# Antibody mutations at the interface with an XRE family regulator

The target was an XRE family transcriptional regulator from Lactococcus.

Target sequence: MMLKDRLKISRINANLTQKQMATLLNISQPYYAKWESGERNPKGDNIQKLSEILNVSPDYLQGRDDGLEDIIEVLKEKTLSEEDKQEIIALLNTYLTNK

Starting antibody Fv, with heavy (HC) and light (LC) chains each numbered sequentially: VH: DVQLQESGPSLVKPSQTLSLTCSVTGDSTTSEQISWIRKFPGNRLEYMGYVLDDGTTGYNPSLKSRISITRDTSKNQYYLDLNSVTTEDTATYYCANMFFDYWGQGTLVTVSA VL: DIVLTQSPATLSVTPGNSVSLSCRASQSVGKFLHWYQQKSHESPRLLIKFTSRLESGIPSRFSGSGSGTDFTLSINSVETEDFGMYFCQQNYEKPPTFGGGTKLEIK

Here is the predicted structure of the unmutated complex.
């Protein structure tokens, strides 16, 4: 999912209109609409503020929930025992500690 | 780091136009929007309006017939013009970024005959 | 315009004691109420955003609560550096508006 799509979904889930978002951000509604159309991307500072308004993580909006959605999807495609899950966690911790 | 700084005359006569400049230095995401806010004697704050990086503006309806906010991207400067001032426009004027995270130091403008 | 009424106008406190500052909105602003501190000869400083979210670098003795129309800024164990003006601000409806301020002063 692209930022524009995650932004729109998050706004709808928060039960906010584009006009309300623009007011909360202190910008015009057409300026905000360009973010949801993908014509423009919000800058990093605005990503943080959008995440606070919408109660989602900044990484989720950017598609940088660290690729965890991709990893989770791969893991969900498998039937994992509790022992398998613990072994995977240990491997991840080792990799992240030593990278 | 980002700094905002207001400059302009400290004294303006009634019926004249108050003109101020906000200078932005440093690498800045504040360039997406600059807002003007003023503080009257007695500590009342009033939001005046903004200009966005595409040049669009939004003004407080109480000022909309008198206010103009503009920018010069080549100089990284933003301008406030307030027409037909009266003594009631005496205030400290600030520029600030989008969510008011960063404020200039403020400049006192006195409107007096 | 949404009117924000702050009370009291002045609050005298001995350092070490705790205080609460009130902000009341003329209509609901949801969670979209923010708090600023302004010391003499300084620019306003954002303390709390979205009712209760502490801005980075602000001491944990500051906290915010409330919803809708009634909001409170609390300072636990006031320190000498906390004296100054406090403003609430809403951005729920245009234009953004500020409260009239509360002056926190030494008793």
């Amino acid at each position: 999912m692209m930022l524009k799509d995650r932004l729109k979904i998050s706004r709808i889930n928060a039960n906010l209109t584009q006009k309300q978002m623009a007011t909360l951000l202190n910008i015009s509604q057409p300026y905000y609409a360009k973010w949801e159309s993908g014509e423009r991307n919000p800058k990093g500072d605005n990503i943080q503020k959008l995440s606070e308004i919408l109660n989602v993580s900044p990484d989720y909006l950017q598609g940088r929930d660290d690729g965890l959605e991709d990893i989770i999807e791969v893991l969900k495609e498998k039937t994992l025992s509790e022992e398998d899950k613990q072994e995977i966690i240990a491997l991840l911790n080792t990799y992240l500690t030593n990278k | 780091d980002v700094q905002l700084q207001e400059s302009g005359p400290s004294l303006v006569k009634p019926s004249q136009t108050l003109s101020l400049t906000c200078s932005v230095t440093g690498d800045s995401t504040t360039s997406e929007q600059i807002s003007w806010i003023r503080k009257f004697p007695g500590n009342r704050l009033e939001y005046m309006g903004y200009v966005l990086d595409d040049g669009t503006t939004g003004y407080n309806p109480s000022l909309k017939s008198r206010i103009s906010i503009t920018r010069d991207t080549s100089k990284n400067q933003y301008y406030l013009d307030l027409n037909s001032v009266t003594t009631e426009d005496t205030a400290t004027y600030y520029c600030a970024n989008m969510f008011f995270d960063y404020w200039g130091q403020g400049t006192l403008v006195t409107v007096s005959a | 315009d949404i009117v924000l009424t702050q009370s009291p106008a002045t609050l005298s406190v001995t350092p070490g004691n705790s205080v609460s500052l009130s902000c009341r909105a003329s209509q609901s602003v949801g969670k979209f109420l923010h708090w600023y501190q302004q010391k003499s000869h300084e620019s306003p400083r954002l303390l709390i955003k979205f009712t209760s979210r502490l801005e980075s670098g602000i001491p944990s003795r500051f906290s915010g609560s409330g919803s809708g129309t009634d909001f409170t800024l609390s300072i636990n164990s006031v320190e000498t550096e906390d004296f100054g003006m406090y403003f609430c601000q809403q951005n729920y409806e245009k234009p953004p508006t500020f409260g009239g301020g509360t002056k926190l002063e030494i008793k």

All structures and effects on binding were predicted by computer, not measured.

## CDR-H2 and CDR-L1

The first mutant, HC D54T, replaced a CDR-H2 aspartate that lay against target Tyr31 and formed a salt bridge with target Lys34. Predicted binding deteriorated sharply versus the starting design, which remained the running best. No reliable pose emerged. Threonine branches close to the backbone, and that shape may have suited the loop poorly.

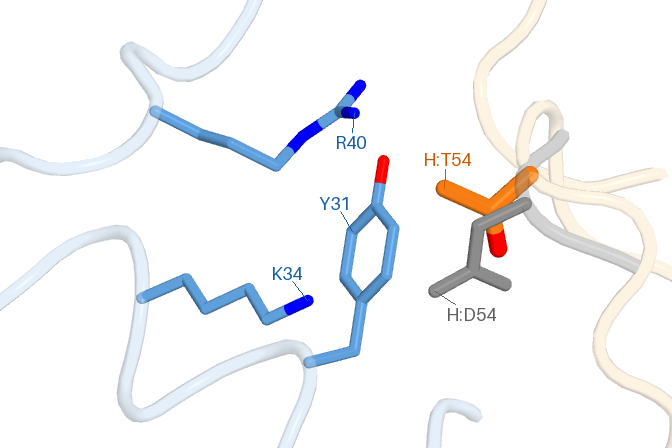
HC D54T with target Tyr31, Lys34 and Arg40, showing the old side chain in gray, the new in orange and the target in blue. These views use one predicted model apiece and draw its polar contacts as dashes; some don't hold up in repeat predictions, and the text doesn't count them.

HC L52V shortened a CDR-H2 leucine that rested on target Ile27 and Tyr31. When it was introduced, the computed verdict was severe impairment. The antibody could not be placed with confidence. Valine is still hydrophobic, but probably lacked the reach to cover this patch.

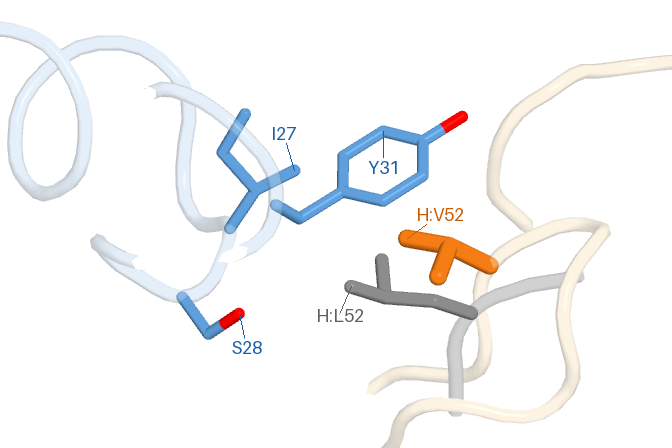
HC L52V beside target Ile27, Ser28 and Tyr31.

HC D54N returned to the aspartate touching target Tyr31 and Lys34. Here the mutation kept predicted binding steady, and it was not adopted. Asparagine retained the Tyr31 contact without the salt bridge. Since it resembles aspartate in outline and threonine does not, shape appeared to matter more than charge.

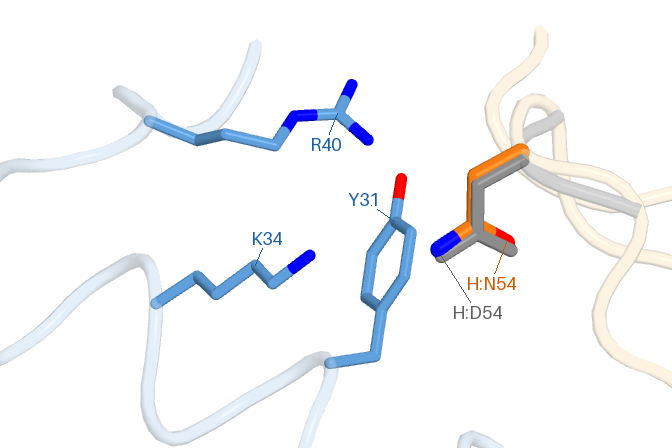
HC D54N near target Tyr31, Lys34 and Arg40.

LC F32L removed a CDR-L1 aromatic ring that leaned on target Leu24. Taken alone, this mutant was predicted to bind far less tightly than the running best. It yielded no dependable pose, so contacts could not explain why exchanging one hydrophobic residue for another cost so much.

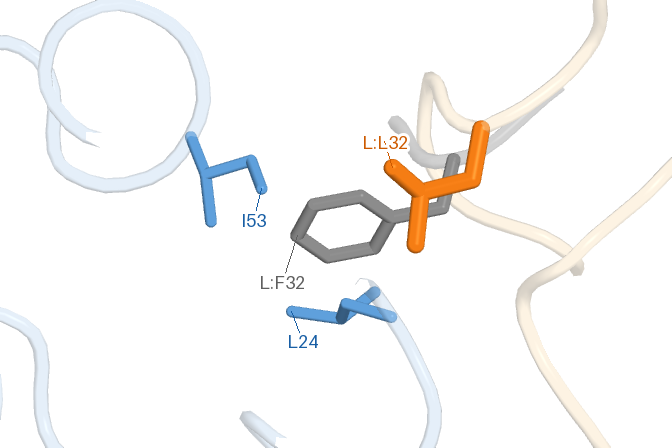
LC F32L with target Leu24 and Ile53.

HC Y50W replaced a CDR-H2 tyrosine that lay across target Asn26 and Ile27 and hydrogen-bonded to the backbone of target Ser28. The prediction classed it as strongly affinity-reducing. Its binding geometry was uncertain. Tryptophan is bulkier and lacks the hydroxyl, so it may have crowded the target loop while forfeiting the hydrogen bond.

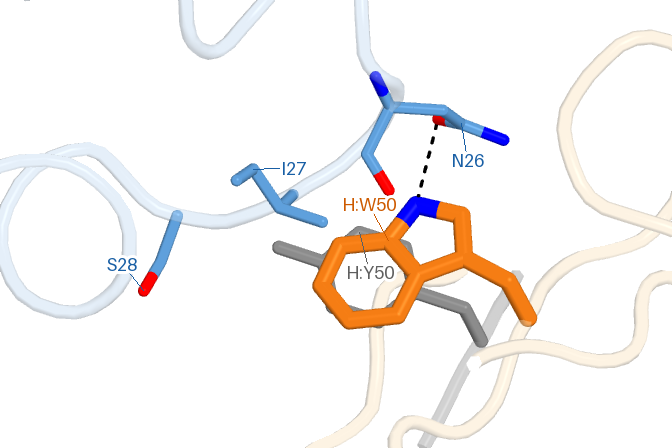
HC Y50W beside target Asn26, Ile27 and Ser28.

## CDR-L2 opposite target Glu52

LC R53L changed a CDR-L2 arginine that contacted target Glu52 and hydrogen-bonded to its backbone. With this mutation included, the antibody was expected to outbind the running best by a wide margin, and it was carried forward. Leucine still touched Glu52, while LC Lys31 took up a hydrogen bond to that backbone. The arginine had formed no salt bridge there, so a compact, less flexible side chain may have supplied the packing without the cost of partly burying a charge.

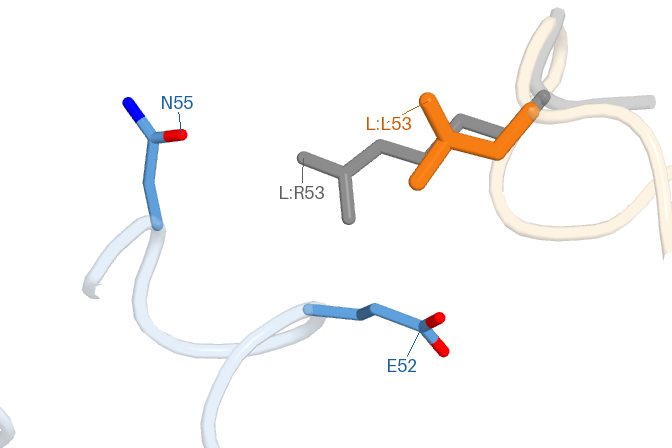
LC R53L with target Glu52 and Asn55.

## CDR-H1, CDR-H3 and the light-chain loops

HC T29S/F99L altered a CDR-H1 threonine that grazed target Lys43 and a CDR-H3 phenylalanine that sat against target Leu25 and Lys49. Predicted binding improved over the running best, and both mutations were kept. HC Ser29 settled against Lys43 and made a backbone hydrogen bond to target Asn46, while HC Leu99 preserved the ring's contacts. HC Glu32 gained a hydrogen bond to target Tyr31, HC Asp53 gained a salt bridge to target Lys43, and a close approach between LC Lys49 and target Lys49 disappeared. Smaller side chains perhaps allowed better seating, although neither mutation could be credited alone.

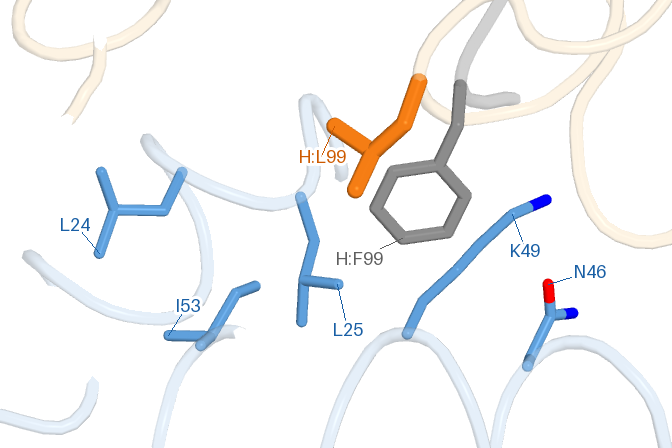
HC F99L among target Leu24, Leu25, Asn46, Lys49 and Ile53.

HC E32K reversed the charge of a CDR-H1 glutamate that hydrogen-bonded to target Tyr31, Asn46 and the Lys43 backbone. Once it was introduced, the computed verdict was a large impairment. The lysine found no lasting partner, and nearby hydrogen bonds rearranged. Lysine cannot accept hydrogen bonds as a carboxylate does, and target Arg40 and Lys43 probably repelled it.

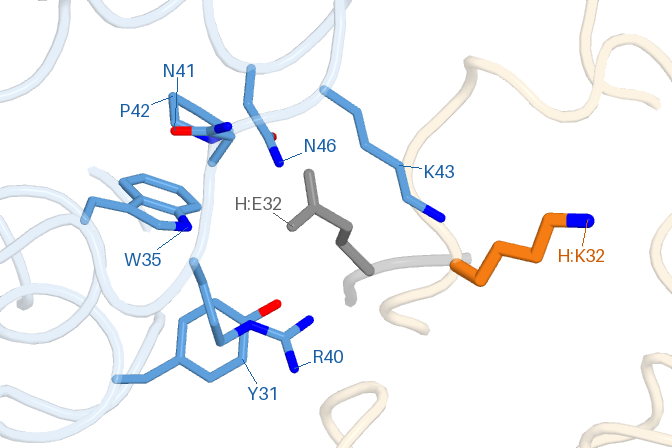
HC E32K with target residues including Tyr31, Trp35, Arg40, Lys43 and Asn46.

The next mutant was HC M98F/LC L53A. The CDR-H3 methionine had touched target Leu25 and Asn46, with a backbone hydrogen bond to target Lys49, and the CDR-L2 leucine had touched target Glu52. Here the pair greatly lowered predicted binding. Phenylalanine spread over target Leu24, Leu25, Asn26 and Lys49, but alanine lost Glu52, and HC Leu99 lost Leu25. The ring may have displaced its neighbour, the alanine may have been too short, or both.

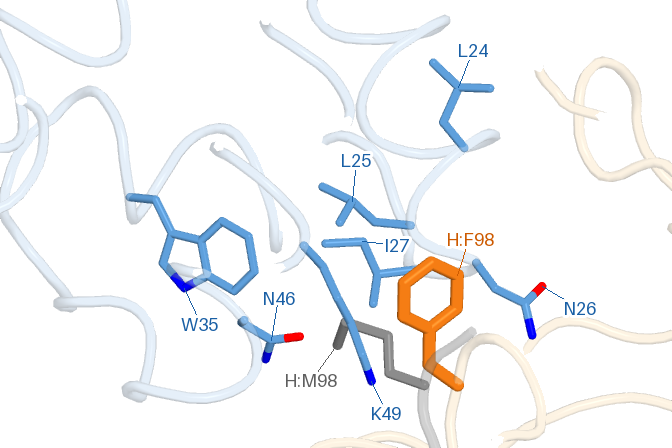
HC M98F with target residues including Leu24, Leu25, Asn26, Asn46 and Lys49.

HC S29L/LC F32L replaced the serine contacting target Lys43 and Asn46, together with the phenylalanine on target Leu24. This mutant was predicted to bind much less tightly than the running best. LC Leu32 still reached Leu24, but HC Leu29 made no stable contact, and HC Glu32 lost its hydrogen bond to target Tyr31. Because LC F32L had already fared badly alone, the loss could not be assigned to HC S29L.

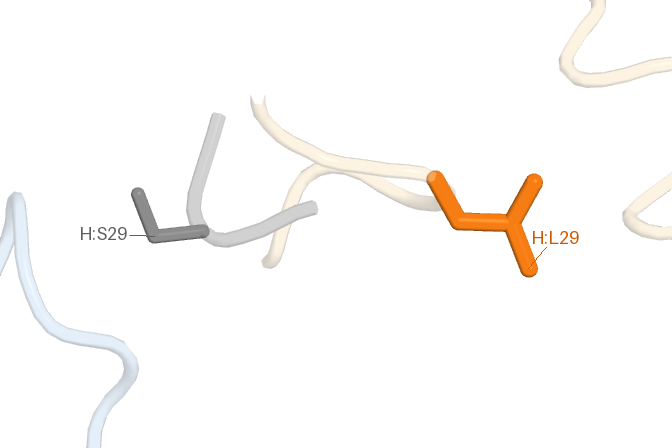
HC S29L, with the old binder laid onto the new pose and no target residue close enough to draw.

## The contacts with target Ile27 and Leu24

HC L52M revisited the CDR-H2 leucine on target Ile27 and Tyr31. The prediction classed it as affinity-enhancing, and it became the running best. Methionine touched the same residues, and HC Glu32 now also rested against Tyr31, although some packing elsewhere was lost. Set beside the valine result, this suggested that a long, flexible hydrophobic chain fitted the patch better than a short, branched one.

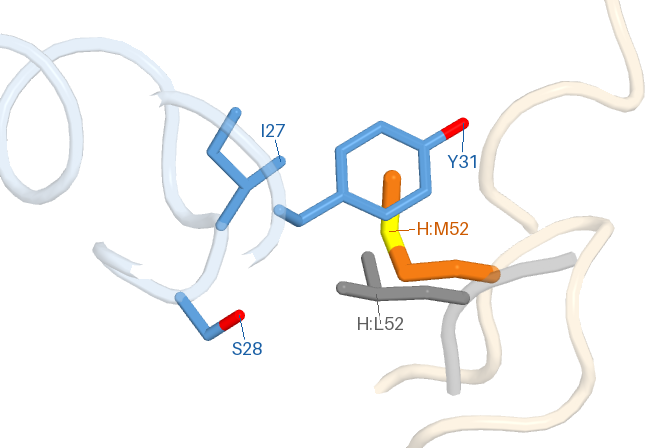
HC L52M beside target Ile27, Ser28 and Tyr31.

LC F32T put a small polar residue in place of the ring on target Leu24. With it included, the antibody was expected to track the running best closely, and the mutation was not retained. Threonine kept the Leu24 contact, so a ring appeared dispensable in this background. The contacts did not explain why threonine was tolerated when leucine, in earlier backgrounds, was not.

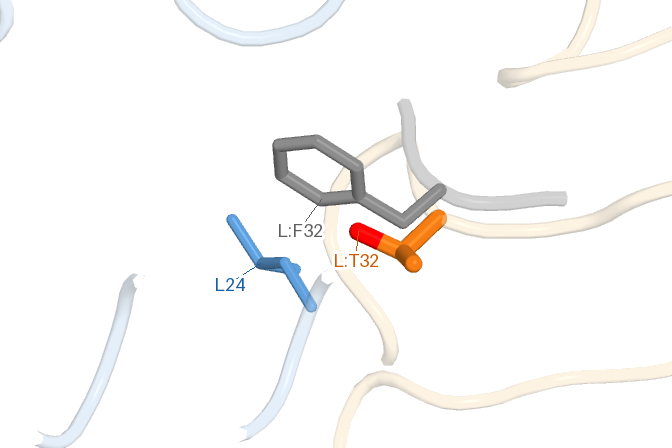
LC F32T next to target Leu24.

## CDR-L3 and CDR-H3

LC N91W replaced a CDR-L3 asparagine that hydrogen-bonded to the backbone of target Leu24. Predicted binding deteriorated steeply versus the running best. No trustworthy pose was obtained. A large indole probably could not fit where a small amide had approached the target's main chain.

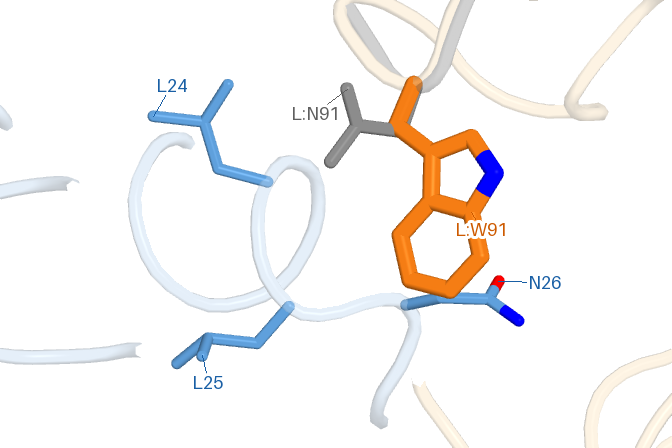
LC N91W with target Leu24, Leu25 and Asn26.

HC L99F/LC P96V restored phenylalanine where leucine met target Leu25 and Lys49, and changed a CDR-L3 proline lying against target Asn26. When both were introduced, the computed verdict was heavy impairment. The ring added a contact with target Asn46, valine only brushed Asn26, and LC Lys49 again approached target Lys49. That repulsion had accompanied HC Phe99 before, hinting at poorer seating, but losing the rigid proline could also have been responsible.

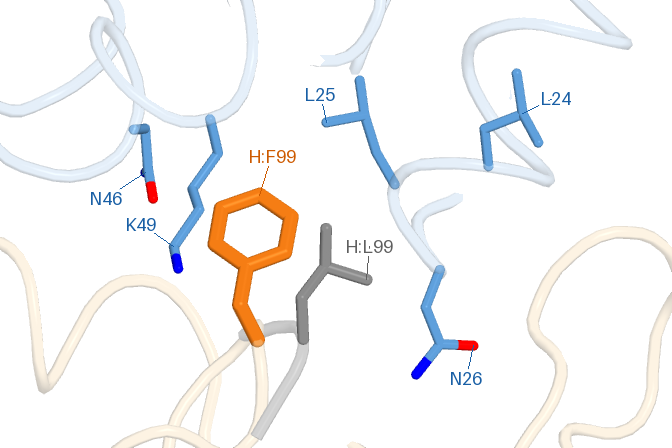
HC L99F among target Leu24, Leu25, Asn26, Asn46 and Lys49.

HC L99R changed only the leucine on target Leu25 and Lys49. Here the mutation drastically lowered predicted binding. Arginine merely skimmed target Asp45, Gln48, Lys49 and Glu52, and the salt bridge from HC Asp101 to target Lys49 disappeared. The mutation likely sacrificed hydrophobic packing while placing a positive charge beside that lysine.

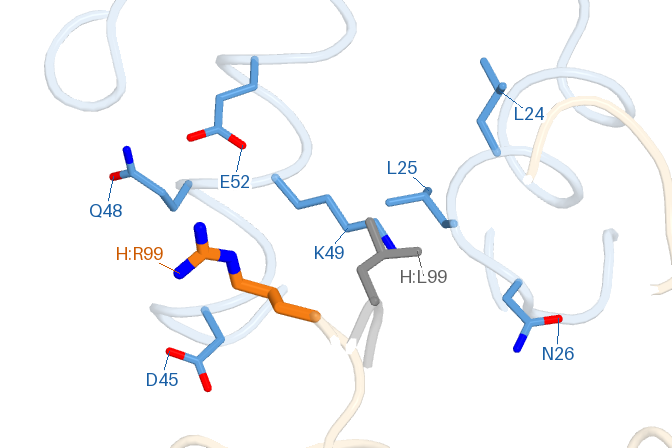
HC L99R with target residues including Leu25, Asp45, Gln48, Lys49 and Glu52.

HC Y102K changed a CDR-H3 tyrosine that had no persistent contact with the target. On its own, this mutant was predicted to bind about as tightly as the running best, and it was not kept. Lysine made no stable contact either, suggesting that the position lay outside the working interface.

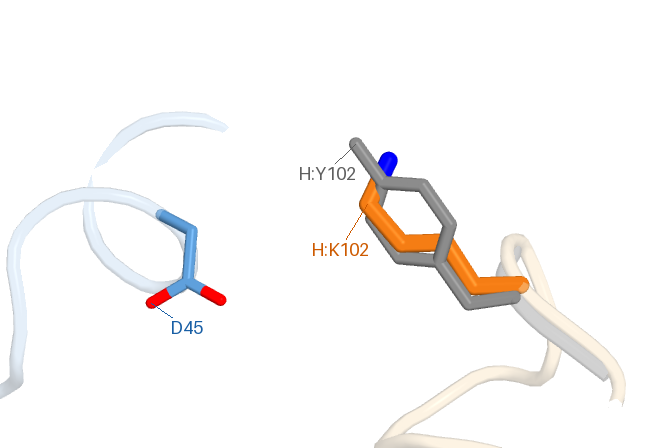
HC Y102K with target Asp45.

## The whole interface

The overall best design carried HC T29S/L52M/F99L and LC R53L. Its interface was modelled with confidence, and its predicted binding was far better than that of the starting design.

Final sequence: VH: DVQLQESGPSLVKPSQTLSLTCSVTGDSSTSEQISWIRKFPGNRLEYMGYVMDDGTTGYNPSLKSRISITRDTSKNQYYLDLNSVTTEDTATYYCANMLFDYWGQGTLVTVSA VL: DIVLTQSPATLSVTPGNSVSLSCRASQSVGKFLHWYQQKSHESPRLLIKFTSLLESGIPSRFSGSGSGTDFTLSINSVETEDFGMYFCQQNYEKPPTFGGGTKLEIK

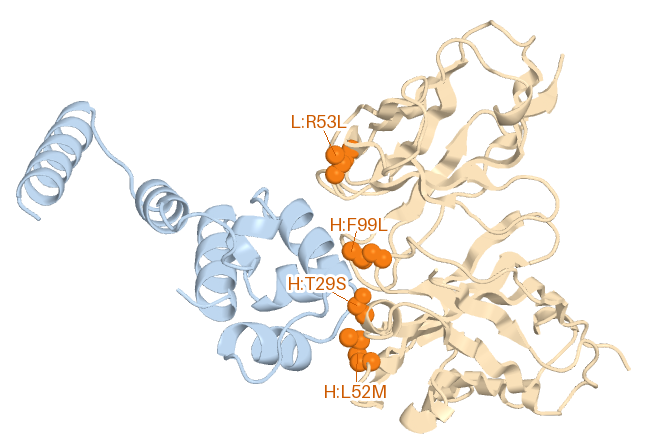
The final complex, with the target in pale blue, the binder in pale orange and side chains differing from the start as orange spheres.

The predictions favored well-fitted hydrophobic side chains over the target's nonpolar surface: HC Met52 on Ile27 and Tyr31, HC Met98 on Ile27, and HC Leu99 on Leu25. They also favored keeping HC Tyr50 and LC Asn91, which hydrogen-bonded to the target backbone, and preferred leucine to arginine at LC 53, against target Glu52.

Around this core, the favored design met the target's basic residues with acids. HC Glu32 accepted hydrogen bonds beside target Lys43, HC Asp53 paired with target Arg40 and Lys43, and HC Asp101 paired with target Lys49, although neither aspartate was varied. There was some latitude at HC 54 (aspartate or asparagine), LC 32 (phenylalanine or threonine) and HC 102 (tyrosine or lysine).

The predictions disfavored positive charge at HC 32 or HC 99, tryptophan at HC 50 or LC 91, short beta-branched side chains at HC 52 or HC 54, and leucine at LC 32.